# Minibinder mutations against Amycolatopsis signal peptidase I

The target is signal peptidase I from Amycolatopsis.

Target sequence: MKILALLASAASGLLVLRWAKRRWAVIAVTGSSMTPTFHEGDRILARQRPQAIAVGDVVVLENPGSGPLPVRWTVKRVVAVGGDTVPEEAAGRVAAGAVVPPRHLVVLGDNRALSADSRHHGYFPEDRVFGLALRRLG

Starting binder sequence: SGENYSEEEKRRYFEFFKDFLRDFVEAYKKDPSVVTEGNYEELEQVAEEMLEIRGDDDEDMREFLREIEEAGFDFDRLVEVLERFLEKHQ

The two are predicted to dock like this:
């Protein structure tokens, strides 16, 4: 009985650790598109597979990799979600005043001048969201 | 997708692309330390997408992308590439 209880406790601990690893990630910020909020090399805590995404959220997006890397992550701020009207500041490849399609996002970097975002790429499907950035860790 | 774009859409997207390049050049000239490898990677991605929009046979865009890749993280050289392209396509 005690041996089975110890094994069950250890298995429960491993399942909790596996669950936590699937829900959370630490992401290193690259580039300067989110200054002054985040700087190159900042580590941020991200909640993976968010249930809901709202205007004002900071998201970690998956992009196709270049060269040997299969995936590249970027950090951007959500300025419109499905059903919203595209704000003037996000105008570009998306039209100001257009209605954002369901399950799509309009995102901008906090550093407008050094950000490639929805102004250049258009709408981002929500399935490109790796996670929701919650806080800088150091 | 690889859907065709109207000529008006291509012209409009190209103007926003040039605005991005101008902002990049201006930011670098103001403070070179703000441009990092991450900024290069975003620039390269925007240029690749612009080539797709304009068409695979656009020799100006193909040469431009090649020059960006050759400059790599040599940001002084990269900005010179961007400036020459902007001058050519005013």
């Amino acid at each position: 009985m005690k041996i089975l209880a110890l094994l069950a406790s250890a298995a429960s601990g491993l399942l909790v650790l596996r669950w936590a690893k699937r829900r959370w990630a630490v992401i290193a910020v690259t580039g300067s598109s989110m200054t002054p909020t985040f700087h190159e090399g900042d580590r941020i805590l991200a909640r993976q597979r968010p249930q809901a995404i709202a205007v004002g959220d900071v998201v970690v997006l998956e992009n196709p990799g270049s060269g040997p890397l299969p995936v590249r992550w970027t950090v951007k701020r959500v300025v419109a979600v499905g059903g919203d009207t595209v704000p003037e500041e996000a105008a570009g490849r998306v039209a100001a005043g257009a209605v954002v399609p369901p399950r799509h996002l309009v995102v901008l970097g906090d550093n407008r001048a050094l950000s490639a975002d929805s102004r250049h790429h258009g709408y981002f499907p929500e399935d490109r969201v790796f996670g929701l950035a919650l806080r800088r860790l150091g | 997708s690889g859907e065709n774009y109207s000529e008006e859409e291509k012209r409009r997207y190209f103007e926003f692309f040039k605005d991005f390049l101008r902002d990049f050049v201006e930011a670098y000239k103001k403070d070179p330390s703000v441009v990092t490898e991450g900024n290069y990677e975003e620039l390269e991605q925007v240029a690749e997408e612009m080539l797709e929009i304009r068409g695979d046979d656009d020799e100006d865009m193909r040469e431009f992308l090649r020059e960006i890749e050759e400059a790599g993280f040599d940001f002084d050289r990269l900005v010179e590439v961007l400036e020459r392209f902007l001058e050519k396509h005013q």

All structures and binding effects described here are predicted by computation, and none is measured in a laboratory.

Candidate 1. The Glu41Tyr variant is predicted to bind the target better than the starting design. Glu41, in the binder's second helix, rests against target Arg72. Tyrosine keeps that contact and also reaches target Leu69, while the binder's neighbouring Glu42 gains a hydrogen bond to target Thr74. The benefit may come from the ring covering nonpolar surface, from a better-seated Glu42, or from both. Tyr41 is carried forward.

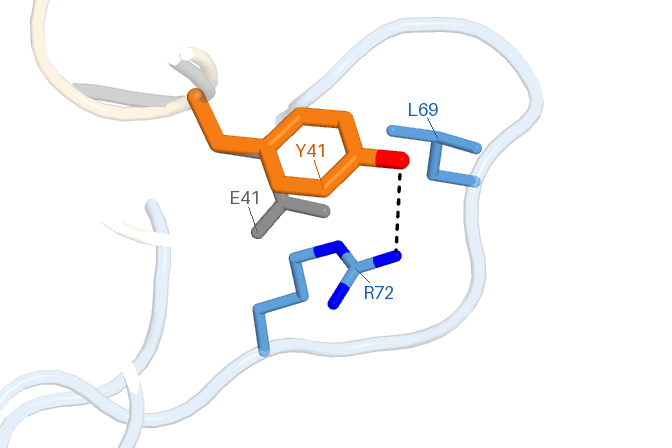
Glu41Tyr, with the old side chain in gray, the new one in orange, and target Leu69 and Arg72 in blue. Here and below, any dashes link polar atoms that lie close in one sampled model; the text counts only contacts that most of the models share.

Candidate 2. The binder is modified through Phe16Ala, and its predicted affinity rises. Phe16, in the first helix, lies against target Ala91 and Gly92, whereas alanine touches only Gly92. In exchange, binder Arg12 gains a hydrogen bond to the backbone of target Arg93, and binder Val46 meets target His121. The smaller side chain plausibly lets the helix settle more comfortably against this target loop. Ala16 is kept.

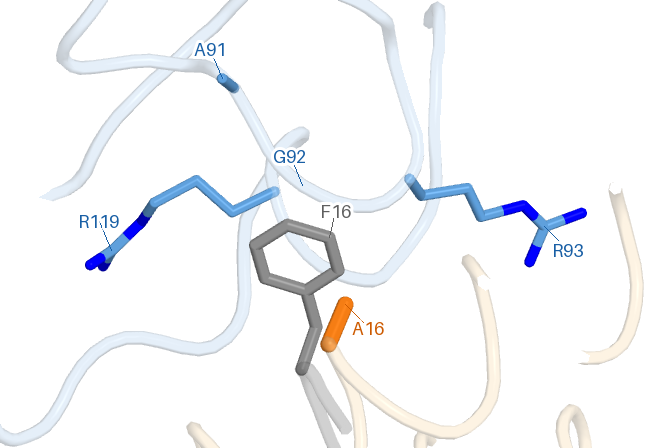
Phe16Ala beside target Ala91, Gly92, Arg93 and Arg119.

Candidate 3. With Glu42Gln, the binder is now expected to bind much less readily. Glu42, in the second helix, forms a salt bridge with target Lys76, hydrogen-bonds to target Thr74, and both touches target Ala116 and bonds to its backbone. Glutamine retains the Ala116 contacts and adds a bond to the backbone of target Leu114, but loses Lys76 and Thr74. Binder Phe24 and Val46 also part from target Leu114 and His121, respectively. Since the two side chains are nearly the same size, the missing negative charge is the likely cause. Glu42 stays.

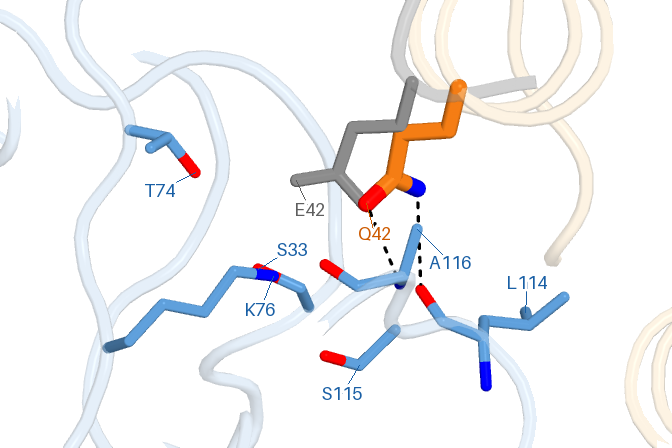
Glu42Gln among target Thr74, Lys76, Leu114 and Ala116.

Candidate 4. Once Ala16Gly is made, the binder is predicted to grip the target far more loosely than the best design so far. Alanine's contact with target Gly92 disappears, and glycine only grazes target His120. Binder Arg12 loses its hydrogen bond to the target Arg93 backbone, and binder Val46 leaves target His121. The methyl group seems to provide a useful footing, and glycine's flexibility may also destabilize the helix. Ala16 remains.

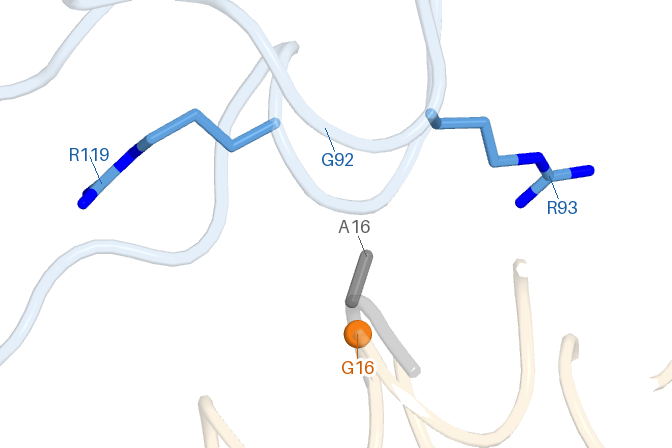
Ala16Gly near target Gly92, Arg93 and Arg119.

Candidate 5. The Ala27Met variant is computed to bind the target far worse. Ala27, in the first helix, sits against target Leu114. Methionine touches both Leu114 and target Ala113, but in the second helix Val46 loses contact with target His121. One reading is that the longer side chain props the binder away from its preferred position, so an added local contact costs fit elsewhere. The mutation is dropped.

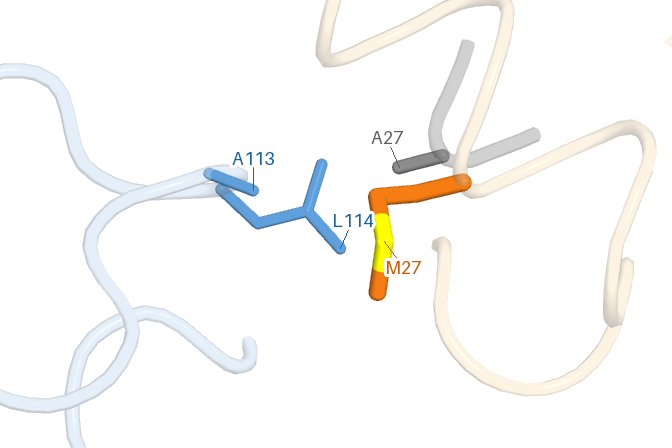
Ala27Met with target Ala113 and Leu114.

Candidate 6. The mutation is Tyr13Ala, and the binder's modelled affinity rises. Tyr13, in the first helix, leans on target Arg93. Alanine still touches that residue, and binder Arg12 now lies against it too. Removing the ring may give the target's long arginine side chain room to settle along the helix. Ala13 joins Ala16 and Tyr41 in the best design so far.

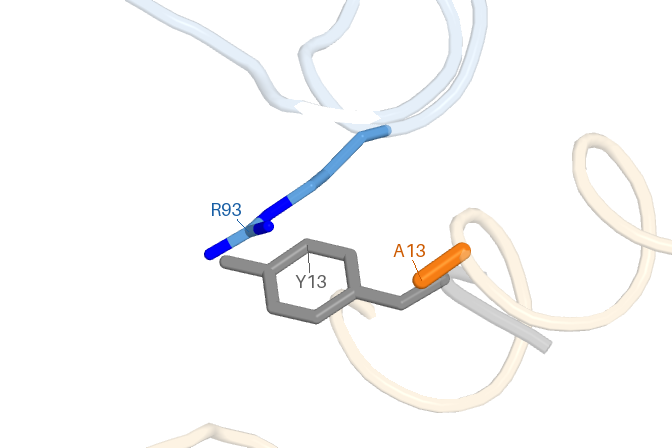
Tyr13Ala next to target Arg93.

Candidate 7. Carrying Glu42Trp, the binder is now predicted to bind far less readily. The variant cannot be placed reliably on the target, so its contacts are unknown. Tryptophan is bulky and uncharged, and it probably cannot replace glutamate's salt bridge to target Lys76 or fit the polar site around target Thr74 and the Ala116 backbone. Glu42 is retained.

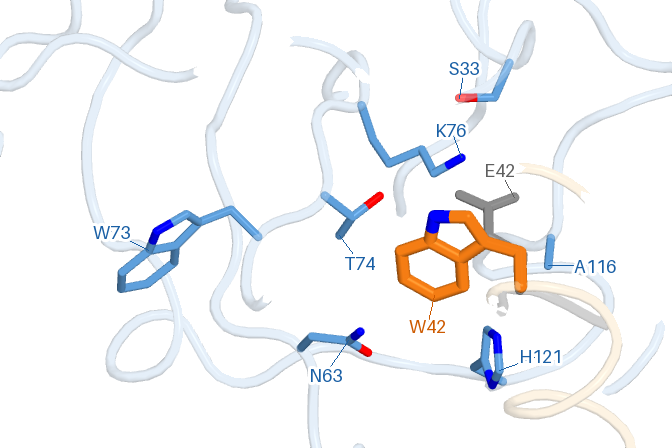
Glu42Trp amid target residues including Trp73, Thr74, Lys76 and Ala116.

Candidate 8. Once Ala16Leu is made, the computed grip on the target is much looser than that of the best design so far. Leucine touches target Gly92 as alanine does, but binder Arg12 loses its packing against target Gly92 and Arg93 and its hydrogen bond to the Arg93 backbone. New hydrogen bonds, from binder Tyr5 to target Arg93 and from binder Thr36 to the target Gly31 backbone, do not compensate. Taken with phenylalanine and glycine, this suggests that position 16 suits a methyl group and little more. Ala16 stays.

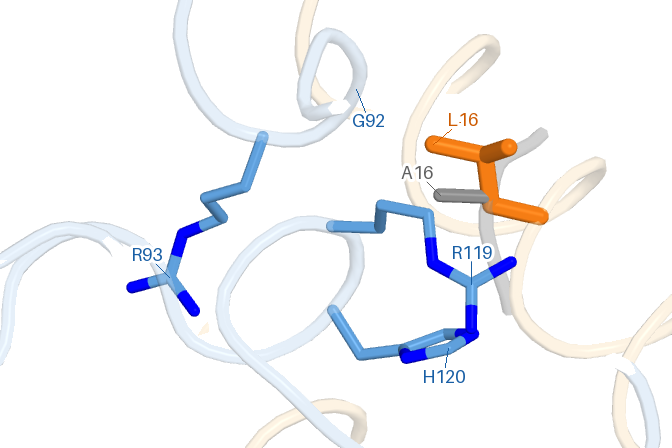
Ala16Leu beside target Gly92, Arg93, Arg119 and His120.

Candidate 9. The Thr36Tyr + Glu48Tyr variant is predicted to bind the target better. In the binder loop between the first two helices, Thr36 hydrogen-bonds to target Glu40; tyrosine trades that bond for packing against target Gly31, Ser32 and Glu40. In the second helix, Glu48 has no lasting partner on the target, whereas Tyr48 lies on target Ser66, Pro68 and Leu69. Binder Asn39 also gains contact with target Gly31 and hydrogen bonds to the backbones of target Ser32 and Leu114. Both rings appear to broaden the interface over target loops, though their separate contributions are unknown. Both are carried forward.

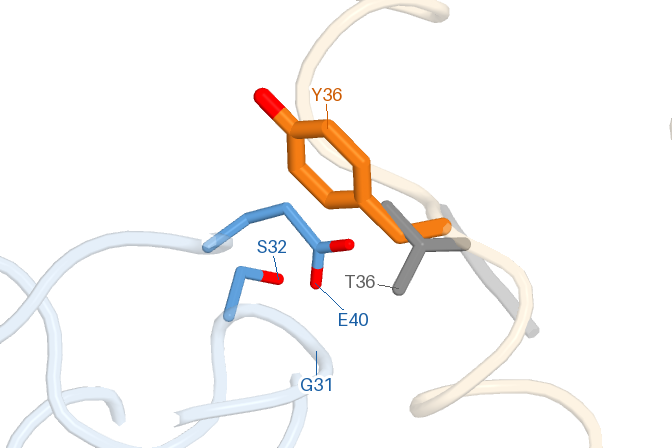
Thr36Tyr with target Gly31, Ser32 and Glu40.

Candidate 10. The binder is altered through Glu42Leu, and its predicted affinity falls sharply. No dependable bound arrangement emerges. Leucine is much closer to glutamate in size than tryptophan is, but its side chain can neither pair with target Lys76 nor hydrogen-bond to target Thr74. Glutamine, tryptophan and leucine all lack the carboxylate, which points to that group as what this site needs. Glu42 is kept.

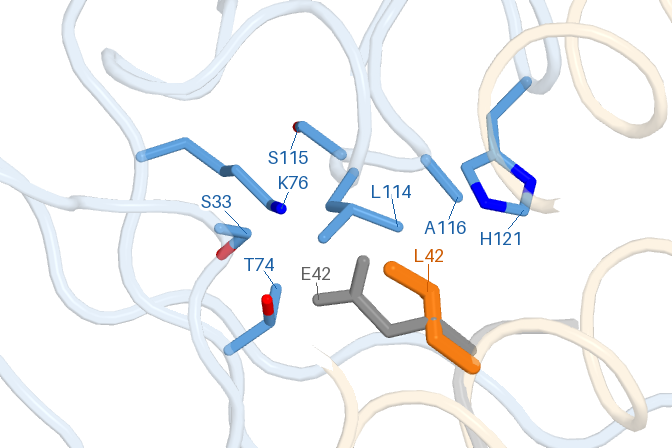
Glu42Leu, laid onto the earlier design's pose, near target Thr74, Lys76 and Ala116.

Candidate 11. With Tyr48Arg, the binder is now expected to bind much less readily. Its position on the target is too uncertain to assign contacts. Tyrosine offers a flat ring to target Ser66, Pro68 and Leu69, and a flexible, charged arginine probably suits this largely nonpolar patch poorly. That reading agrees with the original glutamate finding no stable contact there. Tyr48 remains.

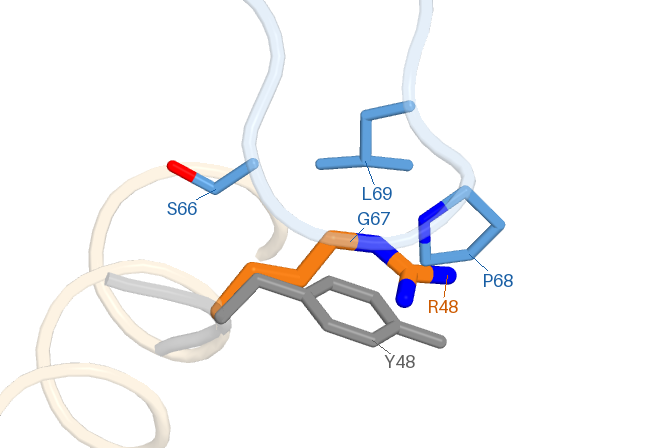
Tyr48Arg, superimposed on the earlier design's pose, beside target Ser66, Gly67, Pro68 and Leu69.

Candidate 12. Once Gln45His is made, the binder is predicted to grip about as tightly as the best design so far. Gln45, in the second helix, touches target Asn63 and Leu69 and hydrogen-bonds to target Ser66. Histidine keeps the packing, extends it to target His121, and bonds instead to Asn63 and the backbone of target Pro64. One polar arrangement seems to substitute for the other without net benefit. Gln45 stays.

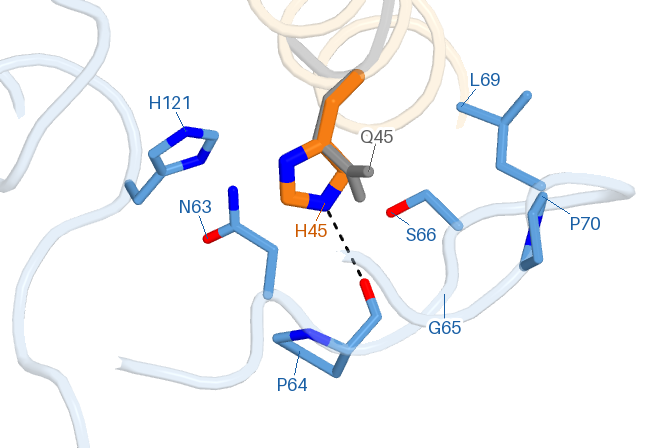
Gln45His among target Asn63, Pro64, Ser66, Leu69 and His121.

Candidate 13. The Arg12Val + Asp23Phe variant is computed to bind the target far worse. Both positions are in the first helix, where Arg12 rests on target Arg93 and Asp23 on target Ala113. The variant yields no trustworthy complex, so new contacts cannot explain the result. Valine has less reach and favors helices less than arginine, and phenylalanine may crowd Ala113, but either mutation or both could be responsible. Neither is kept.

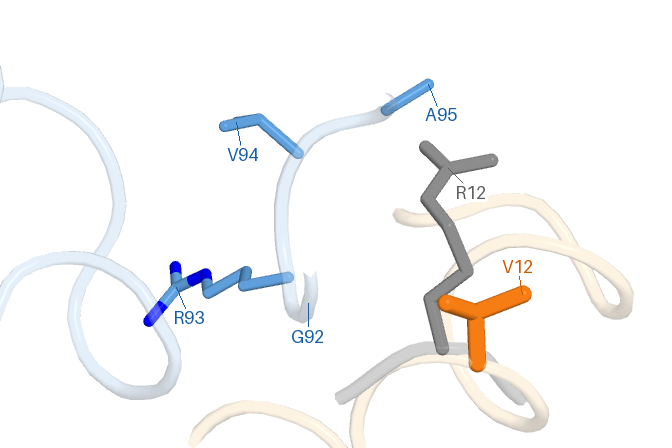
Arg12Val, laid onto the earlier design's pose, near target Gly92, Arg93, Val94 and Ala95.

Candidate 14. The mutation is Tyr41Glu, and modelled affinity holds steady. It restores the starting residue. In the best design so far, Tyr41 touches target Arg72 but no longer target Leu69; glutamate also touches Arg72 and adds a salt bridge to it. Tyrosine's earlier advantage may have faded now that binder Tyr48 covers Leu69, a sign that a mutation's value can depend on its neighbours. Tyr41 stays.

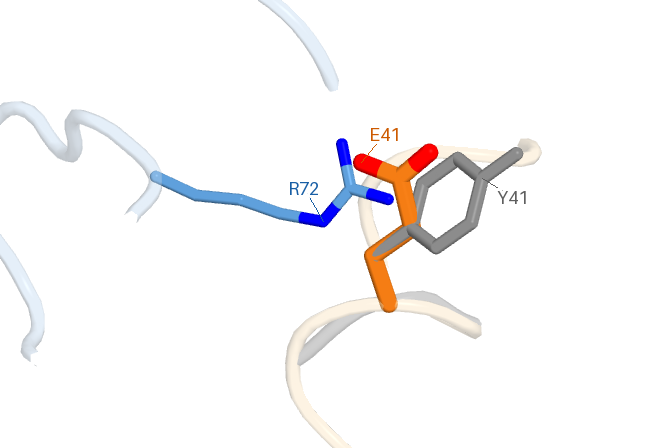
Tyr41Glu next to target Arg72.

Candidate 15. Carrying Phe24Ile, the binder is predicted to bind much as before. Either side chain reaches from the first helix to target Leu114. Binder Phe20 gains contact with that leucine and binder Arg12 with target Gly92, while binder Gln45 loses its packing against target Leu69. Hydrophobic cover for Leu114 appears sufficient here, with or without a ring. Phe24 is retained.

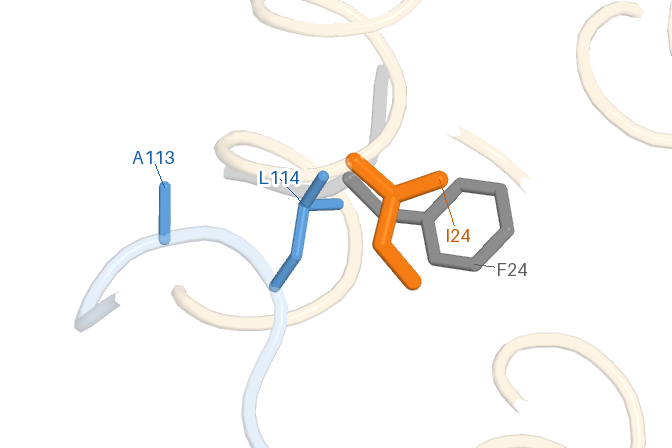
Phe24Ile with target Ala113 and Leu114.

Candidate 16. Once Tyr5Gln is made, the expected grip is about as tight as that of the best design so far. Tyr5, in the binder's N-terminal loop, only brushes target Arg93, and glutamine makes no persistent contact. Elsewhere, binder Glu9 meets target Arg93, binder Arg12 meets target Gly92, and binder Glu52 hydrogen-bonds to target Ser66, without evident benefit. Position 5 seems peripheral, and Tyr5 remains.

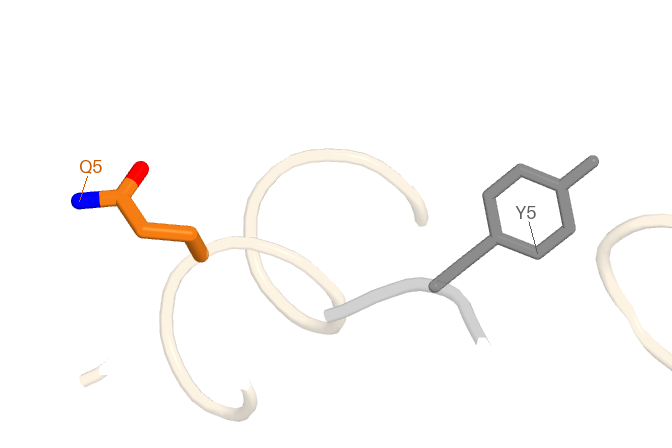
Tyr5Gln, with the old binder laid onto the new pose and no target residue close enough to draw.

Candidate 17. The Phe20Tyr variant is predicted to bind the target about as well. From the first helix, both rings lie against target Ser115, Ala116 and His120. The added hydroxyl finds no hydrogen-bond partner on the target, which suggests that the shared ring does the work. Phe20 stays.

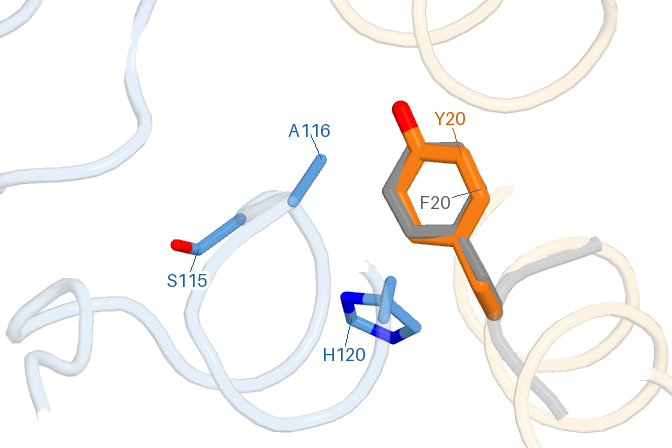
Phe20Tyr beside target Ser115, Ala116 and His120.

The best design overall is candidate 9, which carries Tyr13Ala + Phe16Ala + Thr36Tyr + Glu41Tyr + Glu48Tyr. It is predicted to bind far better than the starting design, and its interface is modelled with confidence.

Final binder sequence: SGENYSEEEKRRAFEAFKDFLRDFVEAYKKDPSVVYEGNYYELEQVAYEMLEIRGDDDEDMREFLREIEEAGFDFDRLVEVLERFLEKHQ

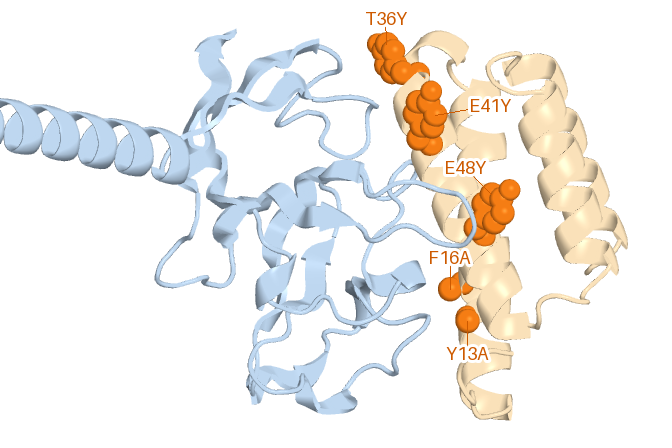
The whole final complex, with the target in pale blue, the binder in pale orange, and the side chains that differ from the start as orange spheres.

Against this target, the predictions favor a glutamate at binder position 42, where it engages target Lys76, Thr74 and the Ala116 backbone. They also favor tyrosines at binder positions 36 and 48, introduced together, over the target loops around Gly31 and Pro68. Binder Asn39 bonds to target Ser32 and Leu114, and binder Glu49 to target Arg93 and His121, although neither position is tested by mutation.

Along the binder's first helix, the predictions favor alanine at positions 13, 16 and 27, facing target Arg93, Gly92 and Leu114, respectively. Larger side chains supply the packing between them: phenylalanine or tyrosine at 20, and phenylalanine or isoleucine at 24. The final binder also tolerates glutamate at 41, histidine at 45 or glutamine at 5.

The predictions disfavor removing the carboxylate at binder position 42, placing arginine at 48, using glycine or a bulky residue at 16, lengthening 27 to methionine, and combining valine at 12 with phenylalanine at 23. Overall, they favor a binder that keeps its charged anchor, lays rings over the target's loops, and stays small where its first helix runs close to the target.